# A helical minibinder against a HIT domain-containing protein

This site on a HIT domain-containing protein from the Terrabacteria group poses a mixed chemical problem. Nonpolar side chains, many of them isoleucines, lie among charged residues and loops with exposed backbone. A binder has to cover the greasy surface without leaving polar groups buried and unpaired.

Every structure and binding effect described here is a computational prediction, not a measurement.

Target sequence: MDNCIFCKIISGDIPSSVLYEDEAFKVIMDISPAAKGHAIIIPKKHFANLFELEDDFANKLLIVAKKVAKAMKKELECDGINLLQNNGEAAGQSVFHIHFHLIPRYHDDKVKITWTPGQYKDGEAKELADKIARHIS

Starting binder, 65 residues: NPRMEELISVLRGFADEALRTKTREDFFQAKYVAYSILEEYSGNPDAVRRVSAMLSAVQEVERAQ

Folding the sequences together gives this model.
Amino acid sequence: MDNCIFCKIISGDIPSSVLYEDEAFKVIMDISPAAKGHAIIIPKKHFANLFELEDDFANKLLIVAKKVAKAMKKELECDGINLLQNNGEAAGQSVFHIHFHLIPRYHDDKVKITWTPGQYKDGEAKELADKIARHIS
Amino acid sequence: NPRMEELISVLRGFADEALRTKTREDFFQAKYVAYSILEEYSGNPDAVRRVSAMLSAVQEVERAQ
């Protein structure tokens, strides 16, 4: 894609600090990190979001994430790691080439990935689960 | 430096698009390209001056949104 920074990073047209690469993915340091060590896993084919992601890439994603997360934990000695992927502007997606964040976390860090918990009324969670499940093919 | 000039040309394209569309995606992409160039060419005063000026222009318009 001519107007996609991640396509240009895959091709080498835009420089990046690469920490892992295989035939399907390139993993780079995020240049504007949420925390030092913040990495992003980028498929080498352009898919906008999770709904467009082909199964072949989906099947390989967690293996790559696991390899990179283990290396991050060993080097950084972080207290945790978020694996995060956003679909749509409402969820915080900024670039419409799917990418997966690996964000190292430390106790009392200033990274803001949080929500205010809500509540279900009696039976509401099960009813909604049944409604959603009917659409899973 | 032809590689540097190519990258600055890429940034100009993304910056122009961001200033035209004013979308979150286009602002993010222009800034990302600018930061990437600054990371690689931090030791080149001409690159730093030119890229920082383009980055500032993008950020000023973004803040006005």

Each design is made from the template, the best design so far, and compared with it. Substitutions are always in the binder.

## Helix 2 and the nonpolar patches

V33R replaces a helix 2 valine that grazes the target's I5 and I14. With this substitution, the binder ends up with far worse predicted binding, and the template is unchanged. No reliable pose emerges, probably because a long, charged side chain cannot fit beside these isoleucines.

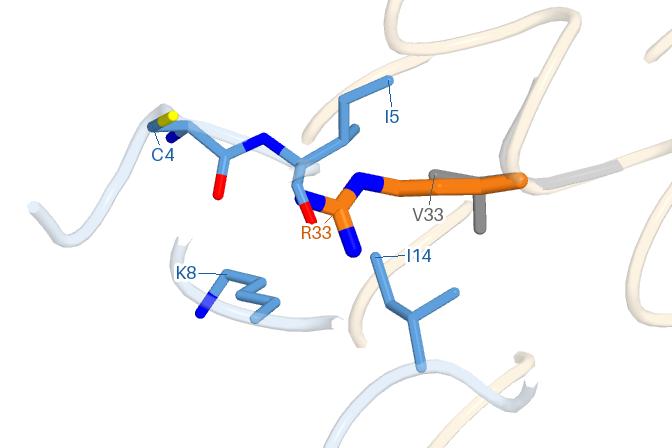
V33R laid onto the template's pose, with the old side chain in gray, the new one in orange and target residues C4, I5, K8 and I14 in blue. Dashes in these pictures mark polar contacts in a single prediction; the discussion ignores those that don't recur across predictions.

E25L changes a helix 2 glutamate that rests against target V95 and F96 and hydrogen-bonds to the F96 backbone. It probably impairs binding, according to the prediction, and is dropped. Leucine keeps only the V95 contact, which suggests that nonpolar surface cannot stand in for the carboxylate.

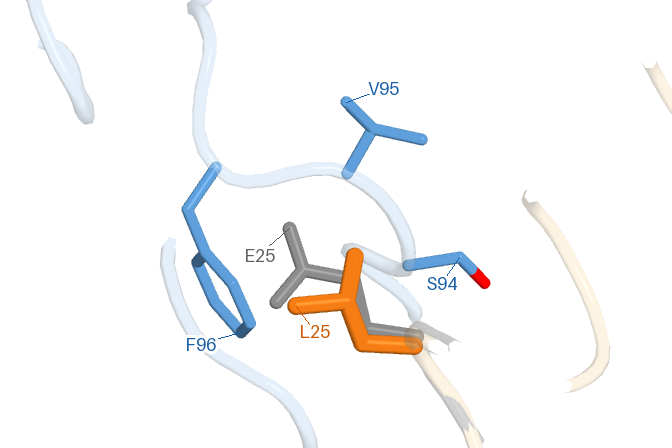
E25L with target S94, V95 and F96.

Q29 in helix 2 lies against target I5 and hydrogen-bonds to the backbone of N3 and I5. If Q29W is introduced, the predicted verdict is severe impairment, so glutamine stays. The variant cannot be placed with confidence. The bulky indole likely neither fits here nor reproduces the amide's hydrogen bonds.

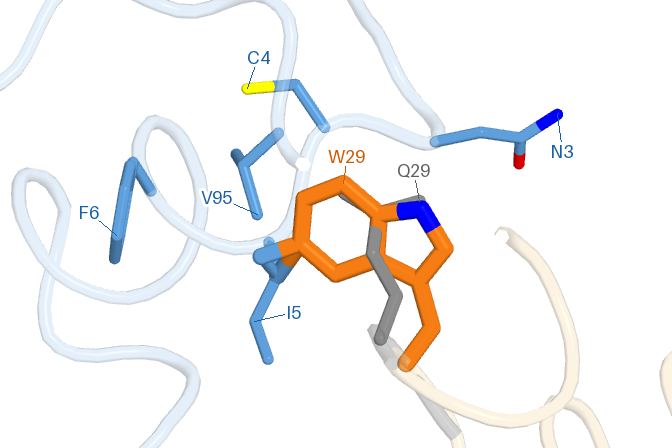
Q29W with target N3, C4, I5, F6 and V95.

S36L replaces a helix 2 serine that only skims target I14, P15 and I31. The binder ends up binding better in the prediction, and this design becomes the template. Leucine settles against P15, plausibly covering nonpolar surface that serine leaves open. Elsewhere, binder F14 gains target C4, while binder Y35 and E39 lose I31.

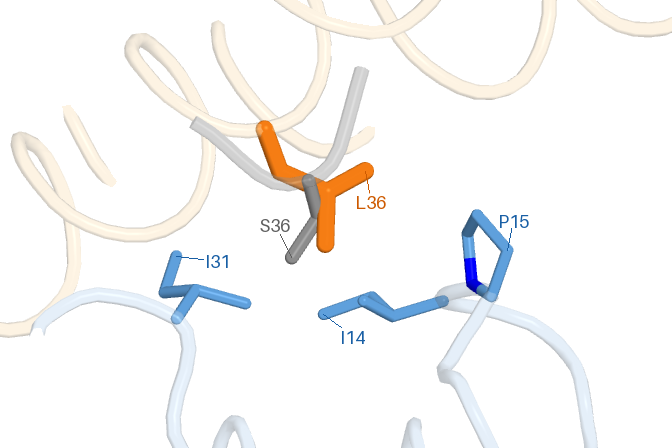
S36L with target I14, P15 and I31.

E6R+E40R reverses a charge in each of helices 1 and 2, where neither glutamate holds a steady target contact in the template. The pair is expected to improve binding and is carried forward. R40 now lies against target P15, while R6 has no stable partner. The new packing or a better charge match with the target's acidic residues may help, but neither substitution can be credited alone.

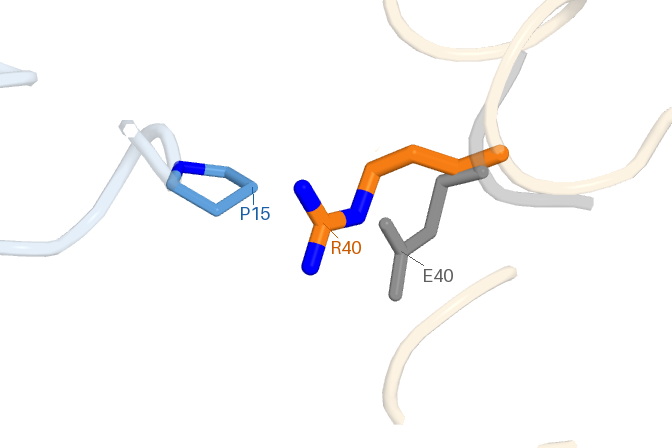
E40R with target P15.

## Polar contacts along helix 2

E25F puts a ring in place of the glutamate that touches target V95 and F96 and bonds to the F96 backbone. If it is introduced, the computed verdict is a large impairment, and the template keeps E25. Phenylalanine contacts target E89, S94 and F96, but this packing apparently cannot make up for the missing polar group.

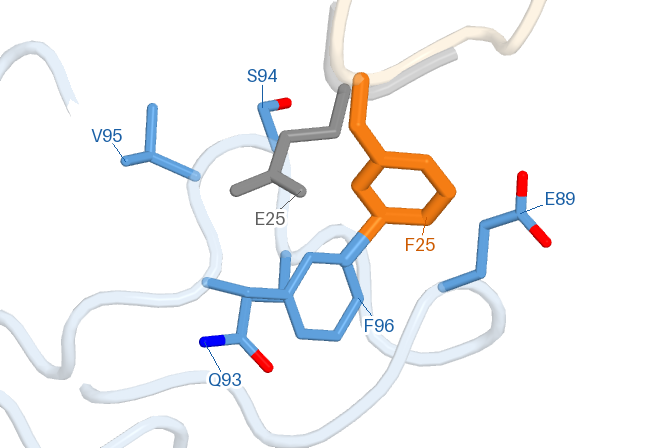
E25F with target E89, Q93, S94, V95 and F96.

R24K+Y32F alters two helix 2 residues: R24 forms a salt bridge with target E89, and Y32 sits against target I5, I9 and I31. The binder ends up with weaker predicted binding, and the pair is set aside. Lysine keeps the salt bridge and phenylalanine keeps the packing, so the contacts do not explain the loss.

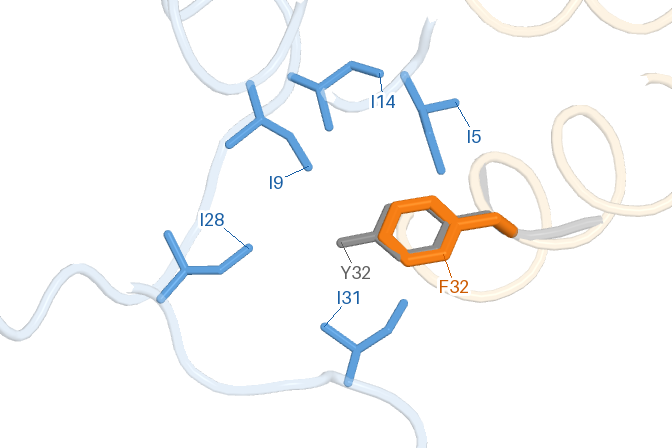
Y32F with target I5, I9, I14, I28 and I31.

D26G removes a helix 2 side chain that hydrogen-bonds to target N3. It probably makes no real difference to binding as modelled, and the template stands. Glycine has no lasting target contact, suggesting that this bond contributes little.

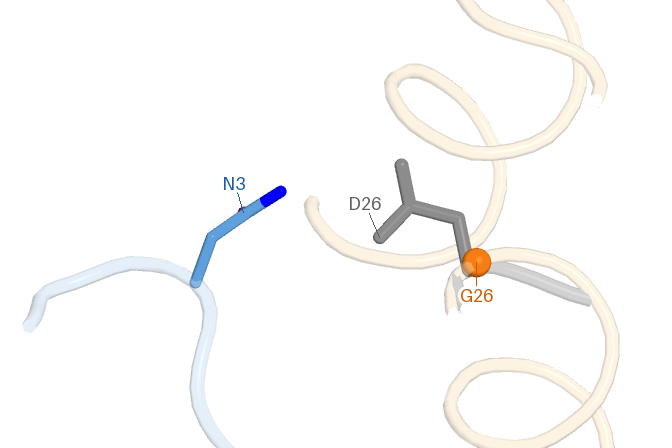
D26G with target N3.

E17V+E25D changes E17 in helix 1, which touches target N3, and shortens E25, which touches target V95 and F96 and bonds to the F96 backbone. If both are introduced, the predicted verdict is much weaker binding, so neither is kept. V17 still meets N3. D25 touches F96 but loses V95 and the backbone bond, while binder R24 gains hydrogen bonds to target S94 and the Q93 backbone. Aspartate may be too short, in line with the other losses at position 25, though E17V could share the blame.

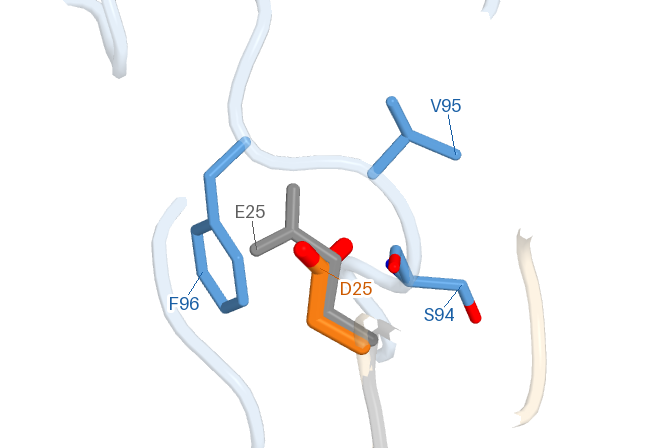
E25D with target S94, V95 and F96.

D26N neutralizes the aspartate that bonds to target N3. The binder ends up binding about as well as before in the prediction, and D26 stays. Asparagine preserves the bond, so the charge seems dispensable. The salt bridge from binder R24 to target E89 disappears at no evident cost.

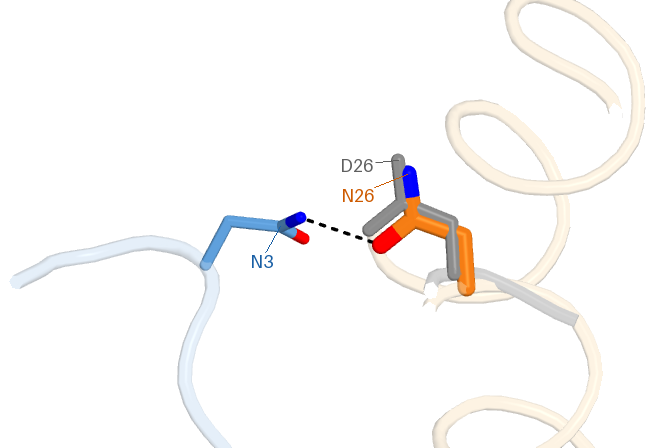
D26N with target N3.

## The target's N-terminal segment

L7A trims a helix 1 leucine that leans on target P15. It is predicted to improve binding and joins the template. Alanine only brushes target D13 and P15, but binder R6 now forms a salt bridge with D13, and binder Y32 hydrogen-bonds to target D30. Meanwhile, binder R24 stops packing against target E89, and binder E25 loses V95 and its F96 backbone bond. The smaller residue may let the binder settle differently, with gains that outweigh those losses.

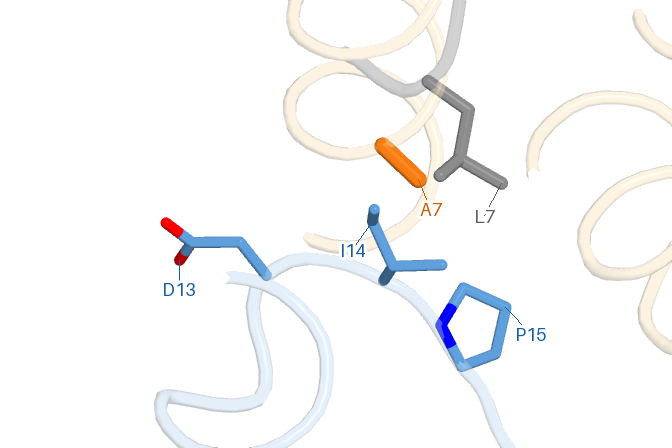
L7A with target D13, I14 and P15.

Q29L replaces the glutamine that touches target I5 and bonds to the N3 and I5 backbone. If it is introduced, the computed verdict is impairment, and Q29 is retained. Leucine still meets I5 but cannot form the hydrogen bonds, the likely cause. Binder Y32 gains target S32, while binder F14, E25 and F28 lose target C4, F96 and S94, respectively.

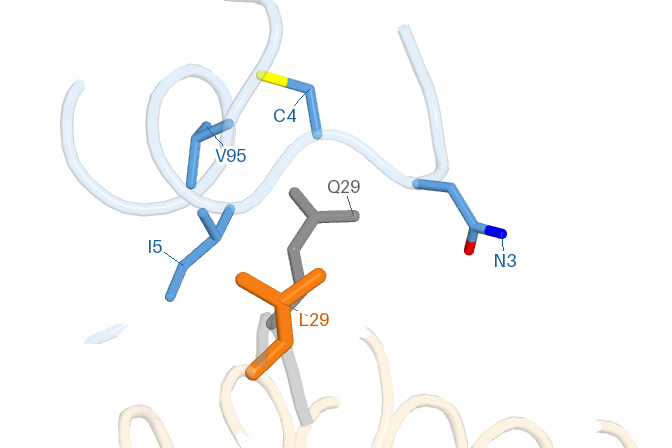
Q29L with target N3, C4, I5 and V95.

E17D shortens a helix 1 glutamate that now has only a glancing contact with target N3. Predicted binding ends up about the same, leaving the template as it is. Aspartate touches N3 just as lightly, as would suit a peripheral position.

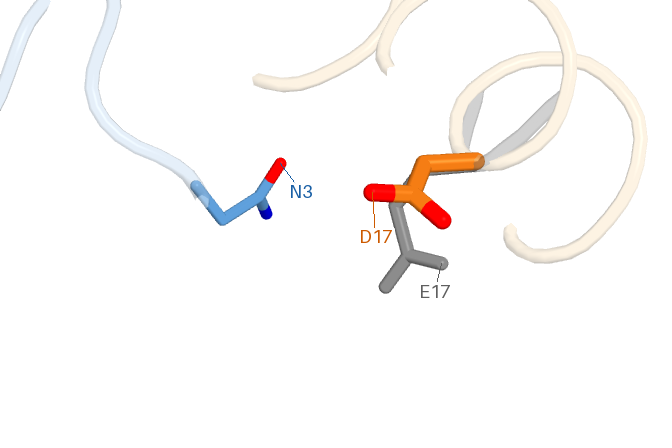
E17D with target N3.

R3E reverses the charge of a helix 1 arginine that just reaches target G12. It probably leaves modelled binding unchanged and is not adopted. Glutamate finds no steady partner, and target I14 gains binder A7 while losing binder L36. Position 3 seems too marginal for its charge to matter.

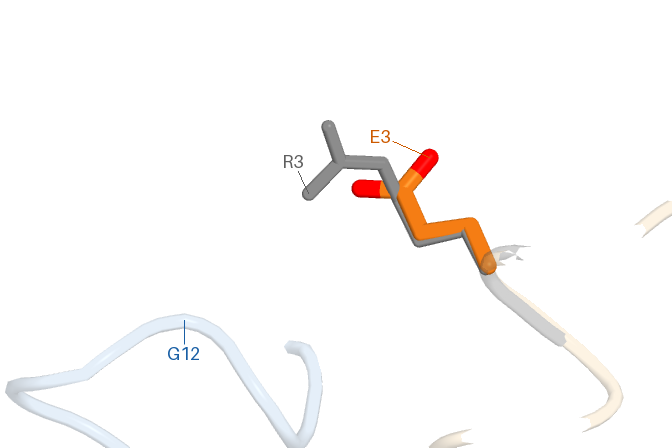
R3E with target G12.

## The middle of helix 2 and the isoleucine cluster

Y35K replaces a helix 2 tyrosine lying against target I31. If it is introduced, the predicted verdict is no appreciable change, and Y35 stays. Lysine maintains the I31 contact and adds a hydrogen bond to target S32, which may gain little over bonding with water.

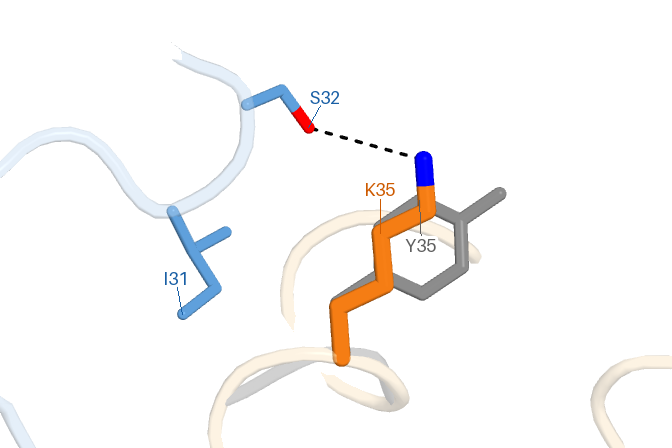
Y35K with target I31 and S32.

Y35L puts a branched aliphatic side chain at the same contact with target I31. The binder ends up with similar predicted binding, so the template holds. Leucine also reaches I31, suggesting that a ring, a branched chain and the stem of lysine all serve.

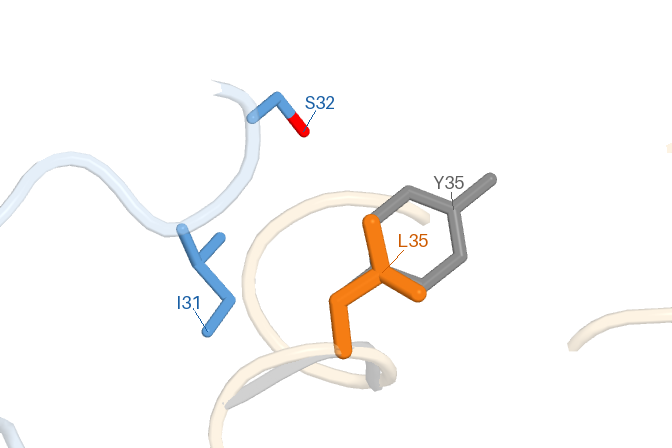
Y35L with target I31 and S32.

V33A shrinks the valine, which in this template presses against target I5 and I14. It is expected to improve binding, and the design becomes the template. Alanine touches both only lightly. Binder I37 gains I14, binder Y32 trades target I5 for I9, and binder E25 recovers its bond to the target's F96 backbone. Together with V33R, this suggests a tight spot where a small residue lets its neighbors seat better.

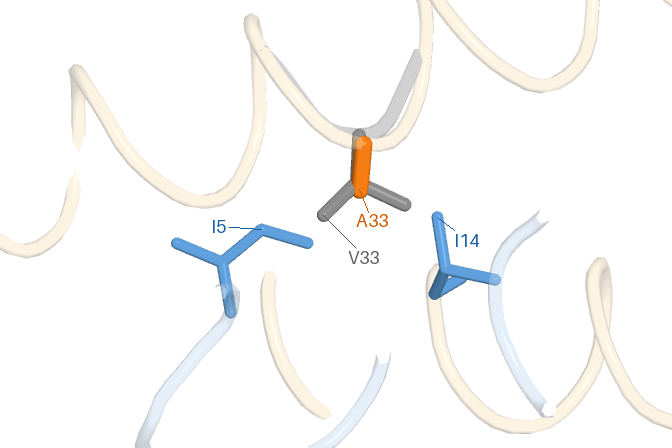
V33A with target I5 and I14.

Y32F removes the hydroxyl from a tyrosine that contacts target I9, D30 and I31 and hydrogen-bonds to D30 and the I31 backbone. If it is introduced alone, the computed verdict is essentially no change, and Y32 stays. Phenylalanine loses the bonds, keeps the packing and adds target F6, so the ring seems to matter most. This hints that R24K caused the loss in R24K+Y32F, although the templates differ.

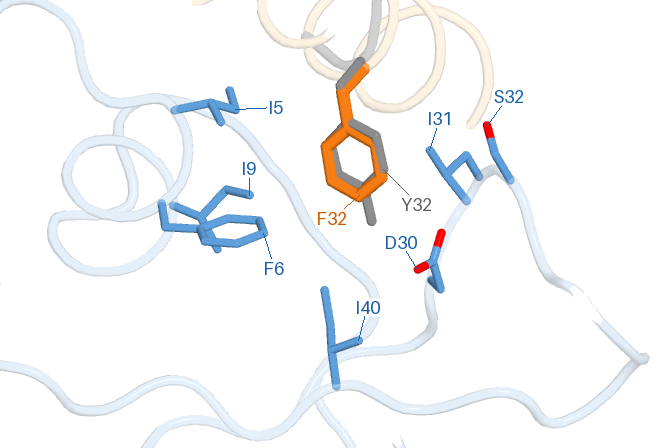
Y32F with target I5, F6, I9, D30, I31, S32 and I40.

## The whole interface

The best design carries E6R+L7A+V33A+S36L+E40R. It is predicted to bind far better than the start, with a confidently modelled interface.

Its sequence: NPRMERAISVLRGFADEALRTKTREDFFQAKYAAYLILERYSGNPDAVRRVSAMLSAVQEVERAQ

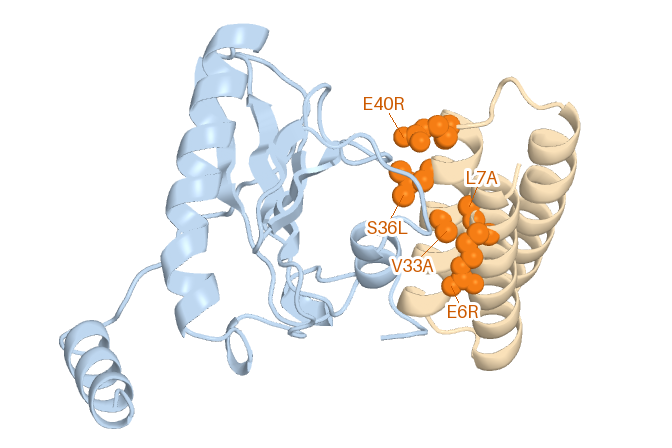
The final complex, with the target in pale blue, the binder in pale orange and side chains that differ from the start as orange spheres.

The predictions favor a binder that meets this target mainly through helix 2, with E25 and Q29 bonding to the target's backbone at F96 and at N3 and I5. They also favor an aromatic ring at binder position 32 and leucine at 36, covering the target's I9, I14 and I31 between them. Binder V10, F14, F28 and I37 add packing, though none is varied here.

Small side chains are preferred at binder positions 7 and 33. Arginines at 6 and 40 are favored as a pair, with R6 bridging to target D13 and R40 reaching P15 and the S16 backbone. Binder R24, opposite target E89, is probably worth keeping, whereas positions 3, 17, 26 and 35 tolerate the single substitutions tried.

The predictions argue against a large charged residue at 33, against nonpolar or aromatic replacements for E25 or Q29 and, less certainly, against shortening E25.